Student: How does a small protein hold on to a helical surface that is mostly greasy, when polar and charged groups interrupt the grease? That is the problem posed by this site on a DUF2383 domain-containing protein from Bacillota. The binder is an 82-residue helical minibinder.
Target sequence: MNGNAELLNFVYQNAQMGVNTMKQIIDLVGEGALKEYLRKQLVGYEEFQQKARKMLNENGCDENEIGMLDRLKTYLMINAQTMMDRGEDHIAKMLITGSNMGIVEAVQNRKRYENAEKEILKLMEQLQHFEEKNVEELKKFL
Starting binder sequence: SKEMKELKELMSQLIDLLKVVAEKNPENADKIREYIEKFKKIYDDPSATEEEIIDAIIELYKVIVKYAVDGDIIATLFRILQ

Folding the sequences together gives this model.
């Protein structure tokens, strides 16, 4: 099984979800430290998304977008959660939960495709560390 | 298509929830039932595009939230969106 495209699409889709989530939540958070942090994280997710796309295209592959149903459900779930509780602690908890799910999946995919090219495995490691740091920083807003 | 079938399944679940909202919100029930009829027509329209179904789902979601009267409705909404 070729793990290269699978890992690159995992990075692309994880980053795509991160970008969409950050854009949705930034406008709901008042001016302050959390909003500034989310703006920084948006840039980080965009960089991962662009790098994964570039590497896929260099390998003759097109990126796989997250399916429309999954994007719609996630958008509506976040909207409903933030309508019920816009507290910074609630937003941080929600984002930590999503990042931890991404970390678990990154660890599993790195193990499943351990024979992928070293550059791609390095990108997966960088994404995992980005999400791990994200969880640690978000704890400050609980 | 497979994507359309999945979107319509979500739409159907949300329409069913809106019917429950109408039963629990008698003050607004007539207006809510007008919305239900509107969404049923879109759901049953064989010429509806994916974009039209998505737009209807978003509006349907907003109507549910607007007229929801208890936490059971909101909990059911979370389960549907999960």
């Amino acid at each position: 099984m070729n793990g290269n495209a699978e890992l690159l699409n995992f990075v692309y889709q994880n980053a795509q979800m991160g970008v969409n989530t950050m854009k949705q939540i930034i406008d709901l958070v008042g001016e302050g430290a959390l909003k500034e942090y989310l703006r920084k994280q948006l840039v980080g997710y965009e960089e991962f998304q662009q790098k994964a796309r570039k590497m896929l295209n260099e390998n003759g592959c097109d990126e796989n977008e997250i399916g429309m149903l999954d994007r719609l459900k996630t958008y509506l779930m976040i909207n409903a959660q933030t309508m019920m509780d816009r507290g910074e602690d609630h937003i941080a908890k929600m984002l930590i939960t999503g990042s931890n799910m991404g970390i678990v999946e990154a660890v599993q995919n790195r193990k499943r495709y351990e024979n992928a090219e070293k550059e791609i495995l390095k990108l997966m490691e960088q994404l995992q560390h980005f999400e791990e740091k994200n969880v640690e920083e978000l704890k400050k807003f609980l | 298509s497979k994507e359309m079938k999945e979107l319509k399944e979500l739409m159907s679940q949300l329409i069913d929830l809106l019917k429950v909202v109408a039963e629990k919100n008698p003050e607004n029930a007539d207006k809510i039932r007008e919305y239900i009829e509107k969404f049923k027509k879109i759901y049953d329209d064989p010429s509806a595009t994916e974009e039209e179904i998505i737009d209807a789902i978003i509006e349907l979601y907003k109507v549910i939230v607007k007229y929801a009267v208890d936490g059971d409705i909101i909990a059911t909404l979370f389960r549907i969106l999960q």

Tutor: The target offers Met68, Leu69, Leu72, Leu76, Met77, Ala80, Met83 and Met84 as its greasy part, with Lys73, Tyr75, Asn79 and Gln81 among them. The binder meets them with helices 1, 3 and 4. A good partner has to cover the grease without stranding the polar groups. The structures here are computed, and so is every verdict on whether a mutation helps, hurts or leaves binding alone; nothing is measured. The starting design is the first baseline.

Student: The first candidate puts phenylalanine in place of Ile58 on helix 3, and asparagine in place of Phe78 and tryptophan in place of Ile80, both on helix 4. Could these mutations weaken the interaction with the target?

Tutor: Yes, the prediction is much weaker binding, so the baseline stays. In the baseline, Phe78 covers the target's Met77, Ala80, Gln81 and Met84, Ile58 sits on Leu72, and Ile80 only grazes Lys73. The candidate has no reliable predicted placement, so its new contacts can't be read. Polar asparagine is probably a poor substitute for an aromatic ring among methionines, but the three mutations can't be separated.

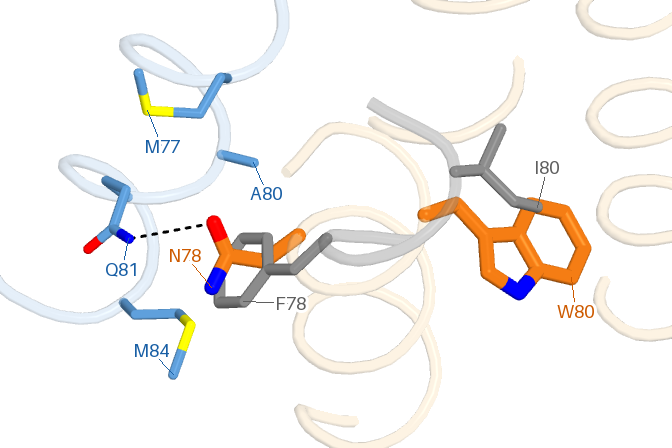
Close-up of asparagine in place of Phe78 and tryptophan in place of Ile80, with the old side chains gray, the new ones orange and the target's Met77, Ala80, Gln81 and Met84 blue. Dashes in these pictures mark polar contacts in a single prediction; the text follows the consensus of the predictions, so the two can differ.

Student: Next, isoleucine in place of Leu7 on helix 1, valine in place of Ile54 on helix 3, and serine in place of Ile80. I'm tempted to drop this candidate. Would that mean missing a better binder?

Tutor: No, drop it; predicted binding falls sharply. The contacts don't explain so large a fall. Ile7 settles on the target's Met68 and Leu69, which Leu7 hardly reached, and the binder's Glu3 gains hydrogen bonds to the backbone of both. On the debit side, the smaller Val54 keeps Met68 but loses Leu72, and Leu10 loses Lys73. Ser80 merely grazes Lys73, as Ile80 did. The baseline is unchanged.

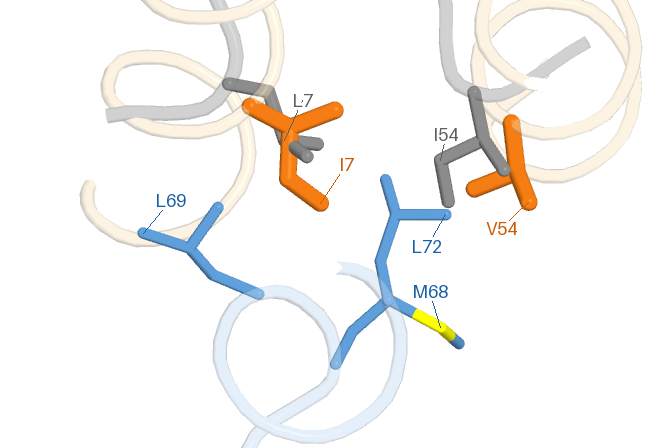
Close-up of valine in place of Ile54 and isoleucine in place of Leu7, with the target's Met68, Leu69 and Leu72.

Student: Now threonine in place of Tyr61 on helix 3, with methionine in place of Ile74 on helix 4. Does the pair strengthen or weaken the complex?

Tutor: It strengthens it, according to the prediction, and both mutations carry forward into a new baseline. That is surprising at position 61: Tyr61 touches the target's Leu76, Asn79 and Ala80 and makes two hydrogen bonds, whereas Thr61 keeps only Leu76. Met74 holds Met84 just as Ile74 did. Elsewhere, Glu3 and Leu7 now reach Met68, and Ile58 reaches Tyr75, while Phe78 loses Ala80. Perhaps the smaller threonine lets the helices settle closer, but neither mutation can claim the gain alone.

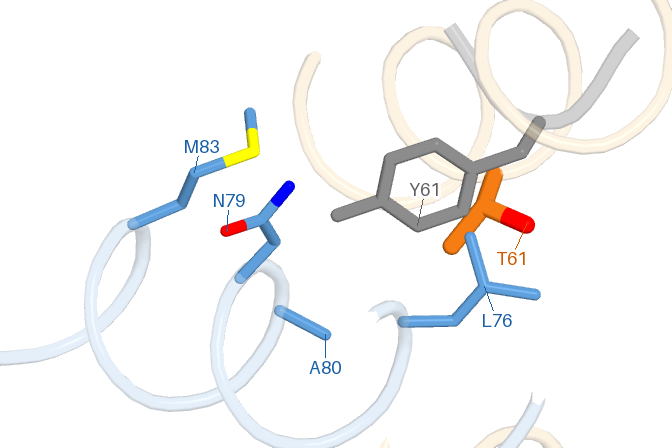
Close-up of threonine in place of Tyr61, with the target's Leu76, Asn79, Ala80 and Met83.

Student: On helix 4 of this new baseline, methionine replaces Phe78 and glutamate replaces Leu81. Could that weaken the interaction?

Tutor: Yes, very much so, by prediction, and the baseline stays. Met78 keeps the target's Met84 but gives up Met77 and Gln81. Glu81 keeps Leu76 but gives up Met77. Thr61 also loses Leu76, and the backbone hydrogen bond from Gln82 to Lys73 disappears. A likely factor is the negative charge placed against greasy side chains, though the loss of the ring at 78 comes with it.

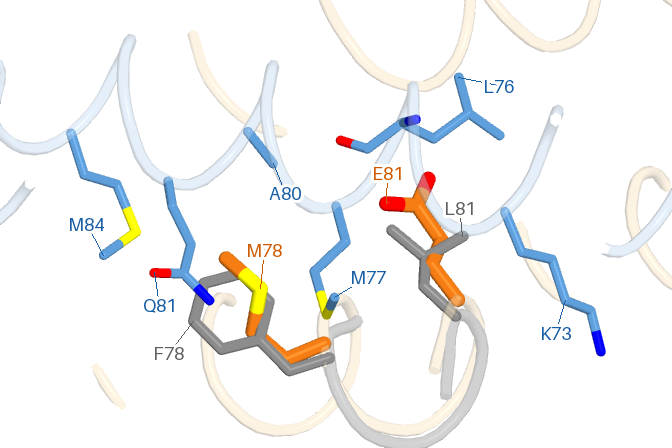
Close-up of methionine in place of Phe78 and glutamate in place of Leu81, with the target's Lys73, Leu76, Met77, Ala80, Gln81 and Met84.

Student: Then tyrosine in place of Ile57 on helix 3, and leucine in place of Ile80. If I drop this one, do I miss a better binder?

Tutor: No, it is expected to bind about the same, so the baseline is kept. Ile57 rests on the target's Leu72; Tyr57 covers Leu72 and Leu76, as a larger side chain can. Leu80 still only grazes Lys73. Glu3 gains hydrogen bonds to the backbone of Met68 and Leu69, and Glu50 touches Met68, but Ile54 lets go of Leu72. The gains and losses may simply offset each other.

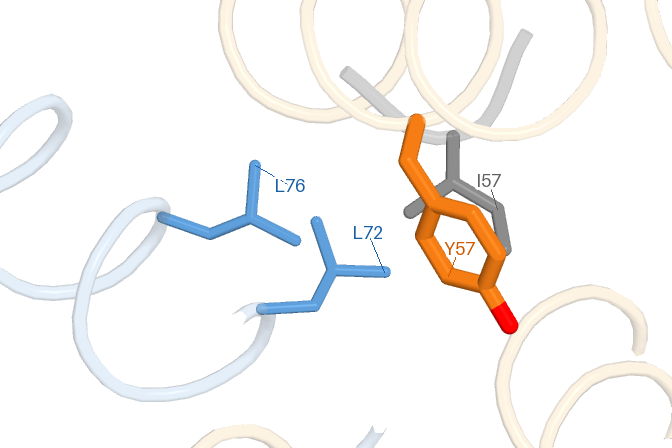
Close-up of tyrosine in place of Ile57, with the target's Leu72 and Leu76.

Student: What about arginine in place of Ile57, together with phenylalanine in place of Leu81? Does that strengthen or weaken the complex?

Tutor: It weakens it greatly in the prediction, and the baseline stands. Ile57 sits on the target's Leu72, and Leu81 on Leu76 and Met77. No dependable pose emerges for the candidate, so there are no new contacts to compare. A positive charge facing leucine is a plausible culprit, but the pair doesn't prove it.

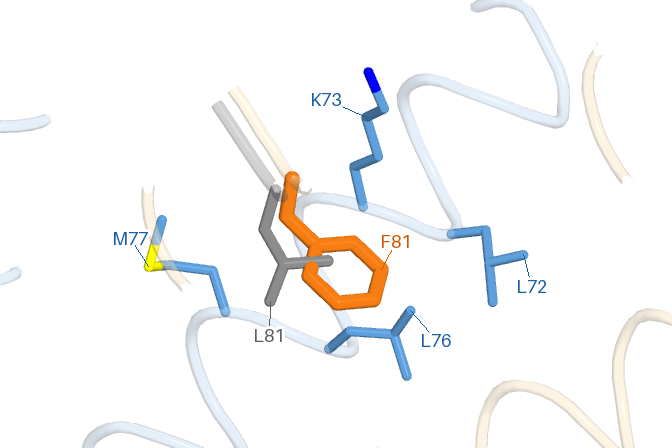
Close-up of phenylalanine in place of Leu81, the variant laid onto the earlier design's pose, with the target's Leu72, Lys73, Leu76 and Met77.

Student: The next candidate has isoleucine in place of Leu7, valine in place of Ile57 and threonine in place of Leu81. Could it weaken the interaction?

Tutor: Yes, it is predicted to bind less well, and the baseline doesn't move. Ile7 actually spreads from the target's Met68 to Leu69 and Leu72, and Glu3 gains a hydrogen bond to the backbone of Met68. But Val57 trades Leu72 for Leu76, Thr81 loses Met77, Ile54 loses Leu72 and Phe78 loses Met77. Smaller side chains at 57 and 81 probably cover less grease; which matters more is unclear.

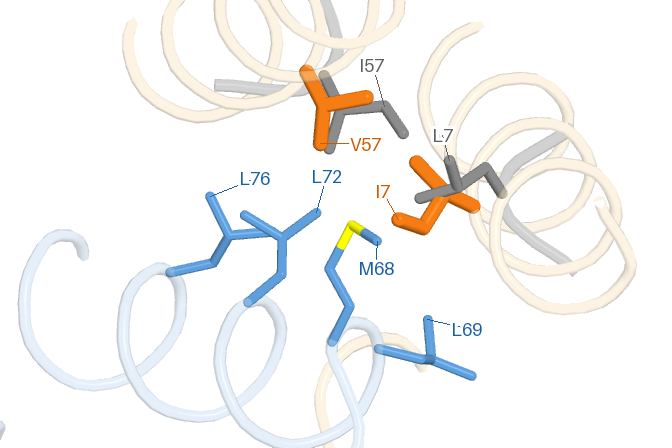
Close-up of isoleucine in place of Leu7 and valine in place of Ile57, with the target's Met68, Leu69, Leu72 and Leu76.

Student: Staying on helix 1, alanine replaces Glu6 and asparagine replaces Leu7. I'm inclined to leave this one out. Is that a mistake?

Tutor: No, leave it out; predicted binding declines steeply, and the baseline remains. Glu6 lies against the target's Leu69 and Leu7 against Met68. The candidate can't be placed with confidence, so its contacts are unknown. The likely trouble is a loss of bulk at 6 and a polar group at 7 where grease is needed, without a way to tell them apart.

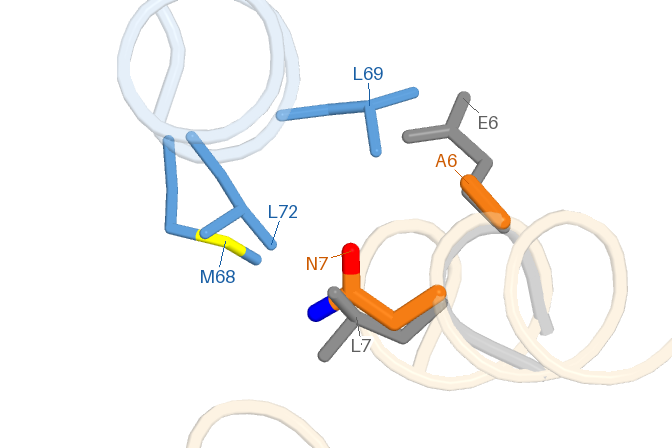
Close-up of asparagine in place of Leu7 and alanine in place of Glu6, the variant laid onto the earlier design's pose, with the target's Met68, Leu69 and Leu72.

Student: Now leucine in place of Ile54, asparagine in place of Ile57 and glutamate in place of Leu81. Stronger or weaker?

Tutor: Far weaker, by prediction, so the baseline holds. Ile54 covers the target's Met68 and Leu72, Ile57 covers Leu72, and Leu81 covers Leu76 and Met77. Again the model offers no trustworthy pose. Two greasy side chains become polar or charged at once, which probably costs more than the mild change at 54, but that is inference.

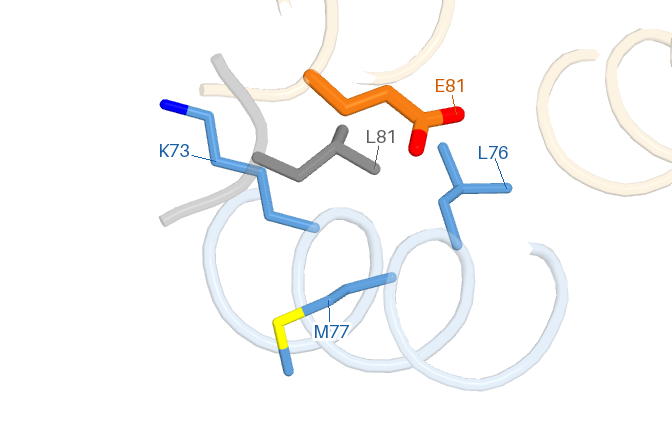
Close-up of glutamate in place of Leu81, with the target's Lys73, Leu76 and Met77.

Student: Tryptophan in place of Ile58 and phenylalanine in place of Met74 would add aromatic bulk. Could they weaken the interaction?

Tutor: Yes, severely, according to the prediction, and the baseline is retained. Yet Trp58 touches more: besides the target's Leu72, Tyr75 and Leu76, which Ile58 already meets, it reaches Asn20, Thr21, Gln24 and Asn79. Phe74 keeps Met84. Meanwhile Glu3 and Leu7 both lose Met68, and Ile57 swaps Leu72 for Leu76. The large tryptophan may push the binder out of its better position, so a longer contact list isn't a better interface.

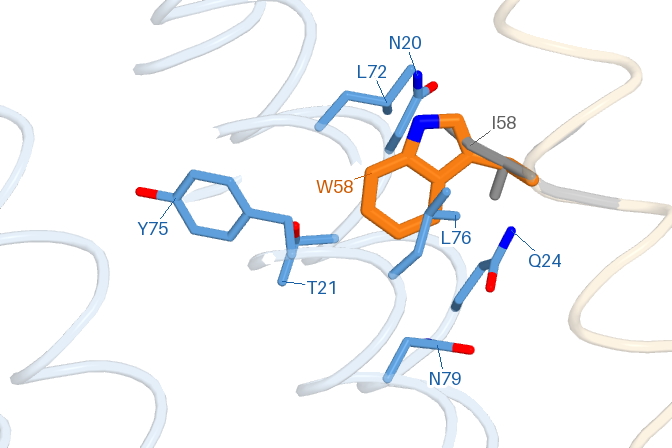
Close-up of tryptophan in place of Ile58, the old binder laid onto the new pose, with the target's Asn20, Thr21, Gln24, Leu72, Tyr75, Leu76 and Asn79.

Student: A different aromatic pair: phenylalanine in place of Glu3 on helix 1 and phenylalanine in place of Leu81. Would dropping it lose a better binder?

Tutor: No, it is modelled as binding about equally well, and the baseline stays. Phe3 covers the target's Met68 and adds Leu69, while Phe81 holds the same Leu76 and Met77 as Leu81. Against that, Leu7 loses Met68, Ile57 moves from Leu72 to Leu76, and Gln82's backbone hydrogen bond to Lys73 goes. One greasy side chain for another at 81 seems tolerable in this setting.

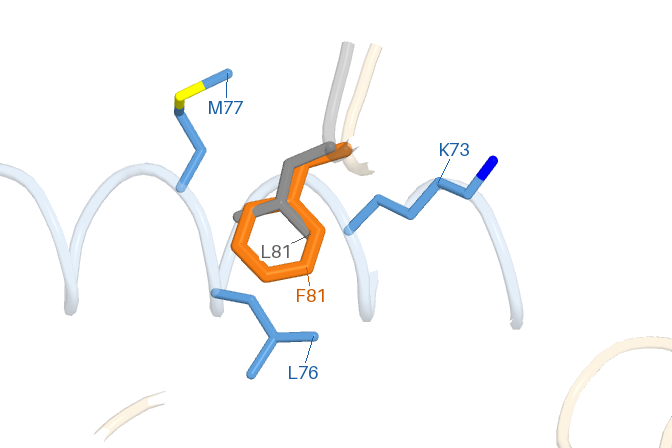
Close-up of phenylalanine in place of Leu81, with the target's Lys73, Leu76 and Met77.

Student: Next come lysine in place of Glu27 in a loop, tyrosine in place of Phe39 on helix 2, and glutamate in place of Lys62 on helix 3. Does this strengthen or weaken the complex?

Tutor: The prediction says it strengthens it, and all three mutations enter the new baseline. Positions 27 and 39 have no lasting contact with the target before or after. Lys62 rests on the target's Met83; Glu62 keeps that and adds a hydrogen bond to Asn79. Satisfying a polar group is a reasonable explanation, but the other two mutations could contribute through the binder itself.

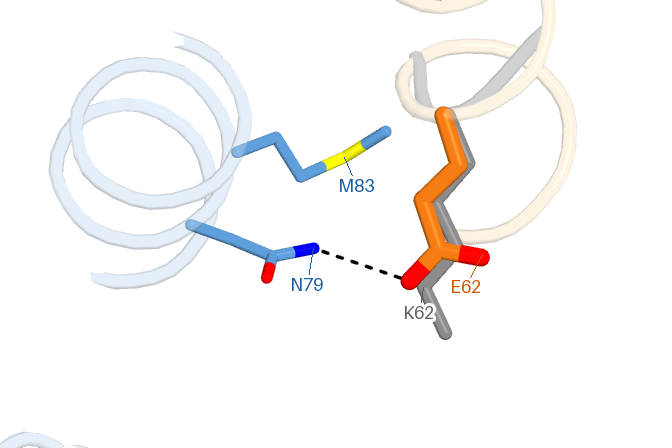
Close-up of glutamate in place of Lys62, with the target's Asn79 and Met83.

Student: From that baseline, serine replaces Asp16 and glutamate replaces Lys19, both on helix 1. Could this weaken the interaction?

Tutor: Unlikely; it should stay about the same, and the baseline is unchanged. Neither position has a lasting contact with the target, before or after. Changing charge away from the interface probably matters little here.

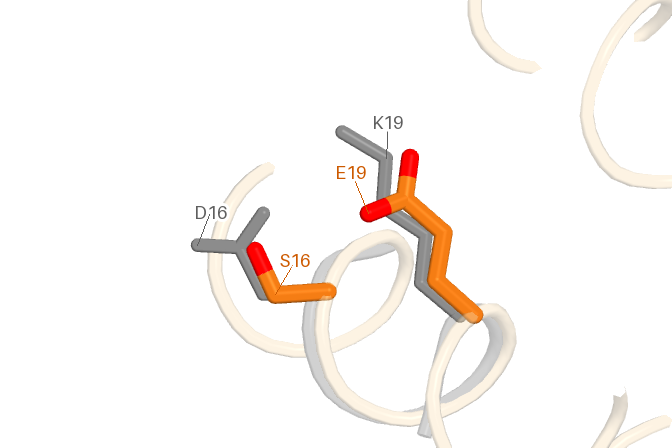
Close-up of serine in place of Asp16 and glutamate in place of Lys19, with no target residue close enough to be drawn.

Student: Then arginine in place of Thr61, glutamate in place of Ile80 and phenylalanine in place of Leu81. Should I keep this candidate?

Tutor: No, drop it; predicted binding collapses, and the baseline stays. Thr61 sits on the target's Leu76, Ile80 grazes Lys73, and Leu81 covers Leu76 and Met77. No pose is reliable enough to show what replaces these contacts. Arginine is much larger than threonine and may not fit, though Glu80 is also a suspect. Phe81 was tolerated alongside Phe3, so it seems less likely to be the whole cause.

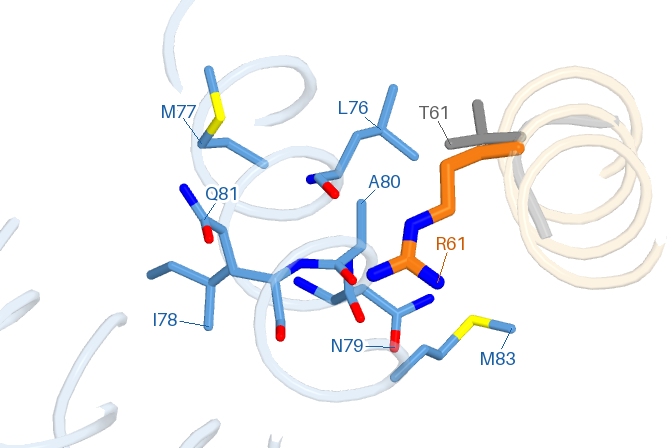
Close-up of arginine in place of Thr61, the variant laid onto the earlier design's pose, with the target's Leu76, Met77, Ile78, Asn79, Ala80, Gln81 and Met83.

Student: Leucine in place of Ile54, leucine in place of Phe78, and arginine in place of Gln82 near the end of the chain: stronger or weaker?

Tutor: Weaker, by prediction, so the baseline is kept. Leu54 does well, holding the target's Leu72 and adding Met68. Leu78 keeps Met77 and Gln81 but loses Met84. At 82, the backbone hydrogen bond to Lys73 is gone, and Arg82 only skims Lys73 and Met77. Two positive charges close together probably don't help, but the smaller side chain at 78 may share the blame.

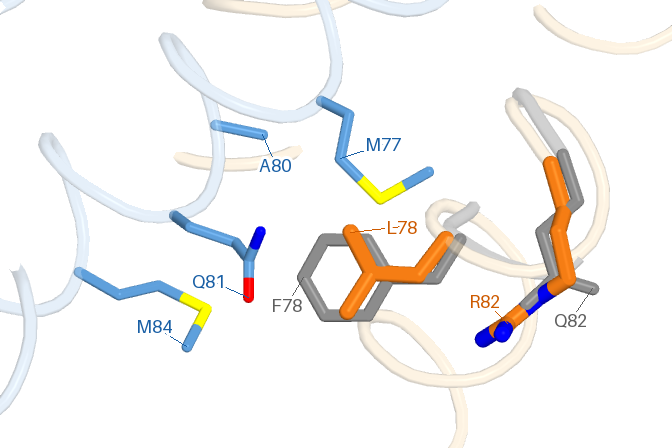
Close-up of leucine in place of Phe78 and arginine in place of Gln82, with the target's Met77, Ala80, Gln81 and Met84.

Student: Leucine in place of Ile54 returns, now with serine in place of Ile57. Could this weaken the interaction?

Tutor: Unlikely; the prediction is roughly unchanged binding, and the baseline remains. Ser57 has only loose contact with the target's Leu72 and Leu76, where Ile57 packs firmly. Leu54 adds Met68 to Leu72, Leu10 gains Leu69 and Leu72, and Glu50 gains Met68, while Glu3 loses Met68. The extra greasy contact may make up for the small, polar serine.

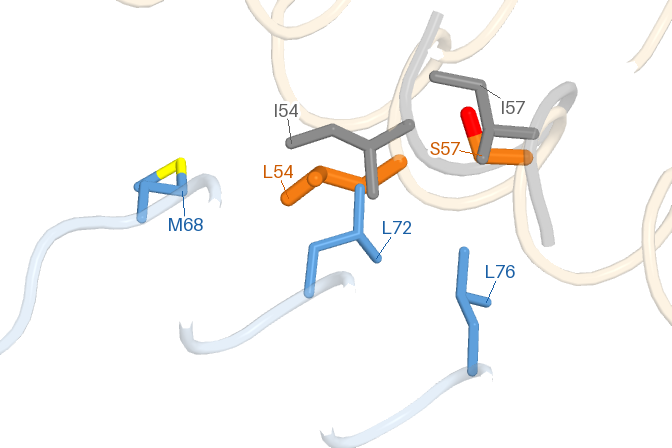
Close-up of leucine in place of Ile54 and serine in place of Ile57, with the target's Met68, Leu72 and Leu76.

Student: Valine in place of Ile32 on helix 2, glutamate in place of Thr61 and lysine in place of Glu62. Am I missing a better binder if I drop it?

Tutor: No, it is expected to bind about the same, and the baseline stays. Position 32 has no lasting contact with the target. Glu61 keeps the target's Leu76 and gains a hydrogen bond to Asn79, while Lys62 keeps Met83 but loses the one Glu62 made. Asn79 still has a polar partner, which may be why little changes, even though Leu10 loses Lys73 and Ile58 loses Leu76.

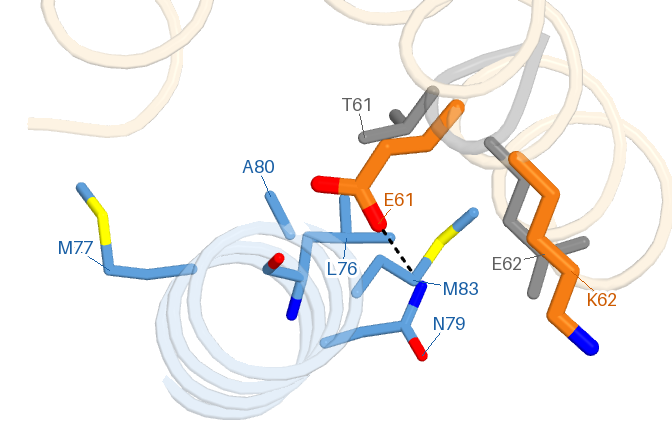
Close-up of glutamate in place of Thr61 and lysine in place of Glu62, with the target's Leu76, Met77, Asn79, Ala80 and Met83.

Student: And leucine in place of Ile54 with glutamate in place of Val65, further along helix 3?

Tutor: This pair is predicted to weaken the complex, so the baseline is not replaced. Leu54 again adds the target's Met68, Leu10 gains Leu69 and Glu50 gains Met68. Glu65 still touches Ala80 and Met83, but Glu62 loses both its hydrogen bond to Asn79 and its contact with Met83, and Ile58 loses Tyr75. A negative charge at 65 probably suits neither the greasy surface nor nearby Glu62.

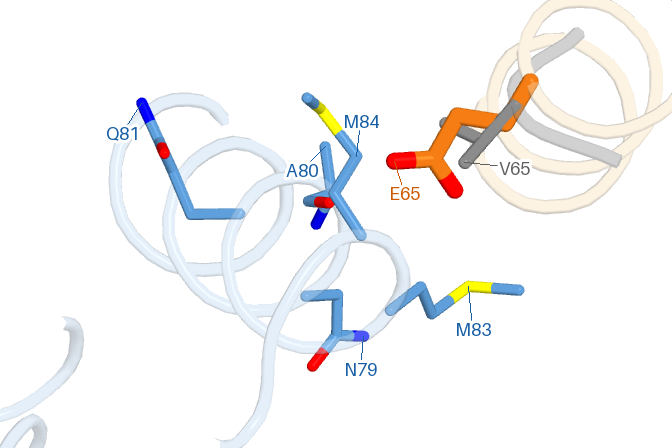
Close-up of glutamate in place of Val65, with the target's Asn79, Ala80, Gln81, Met83 and Met84.

Student: So which design finishes as the overall best?

Tutor: The baseline with Thr61, Met74, Lys27, Tyr39 and Glu62. It is predicted to bind far better than the starting design, with a confident modelled interface.
Final binder sequence: SKEMKELKELMSQLIDLLKVVAEKNPKNADKIREYIEKYKKIYDDPSATEEEIIDAIIELTEVIVKYAVDGDIMATLFRILQ

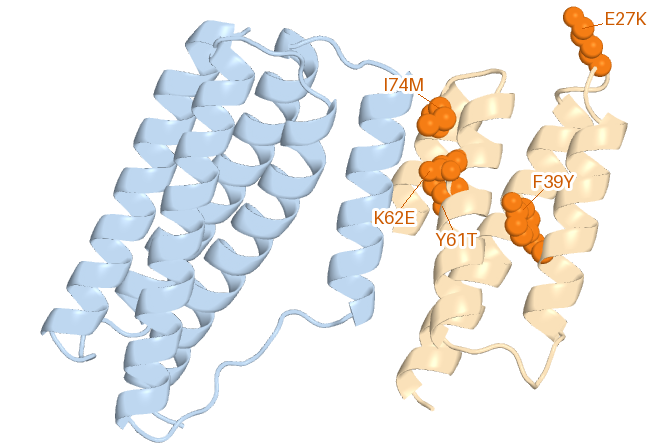
The whole final complex, with the target pale blue, the binder pale orange and the side chains that differ from the start shown as orange spheres.

Student: What does this target want from a binder, then?

Tutor: The predictions favor a greasy face built from three helices. On helix 1, Leu7 covers the target's Met68, beside Glu6 on Leu69 and Leu10 on Lys73. On helix 3, Ile54, Ile57 and Ile58 cover Leu72, Tyr75 and Leu76, and Val65 covers Ala80 and Met83. On helix 4, Met74, Phe78 and Leu81 cover Leu76, Met77 and Met84.

Keep position 78 aromatic: asparagine, methionine and leucine all appear only in weaker candidates, though always with other mutations. Keep 81 greasy, since glutamate appears twice in steep losses and threonine in a milder one; phenylalanine holds level once. At 58, avoid swapping isoleucine for a large aromatic. Position 57 is more forgiving: tyrosine holds level, as does serine beside Leu54, but arginine and asparagine appear only in steep losses.

Place polarity where it has a partner. Glutamate at 62 can serve Asn79, and glutamate at 61 seems able to take over that role. At 61, small threonine belongs to the best design, while arginine appears in a collapse. Avoid glutamate at 65, and be wary of arginine at 82, near the target's Lys73. Most of these mutations were judged in company, so treat them as leanings, not rules.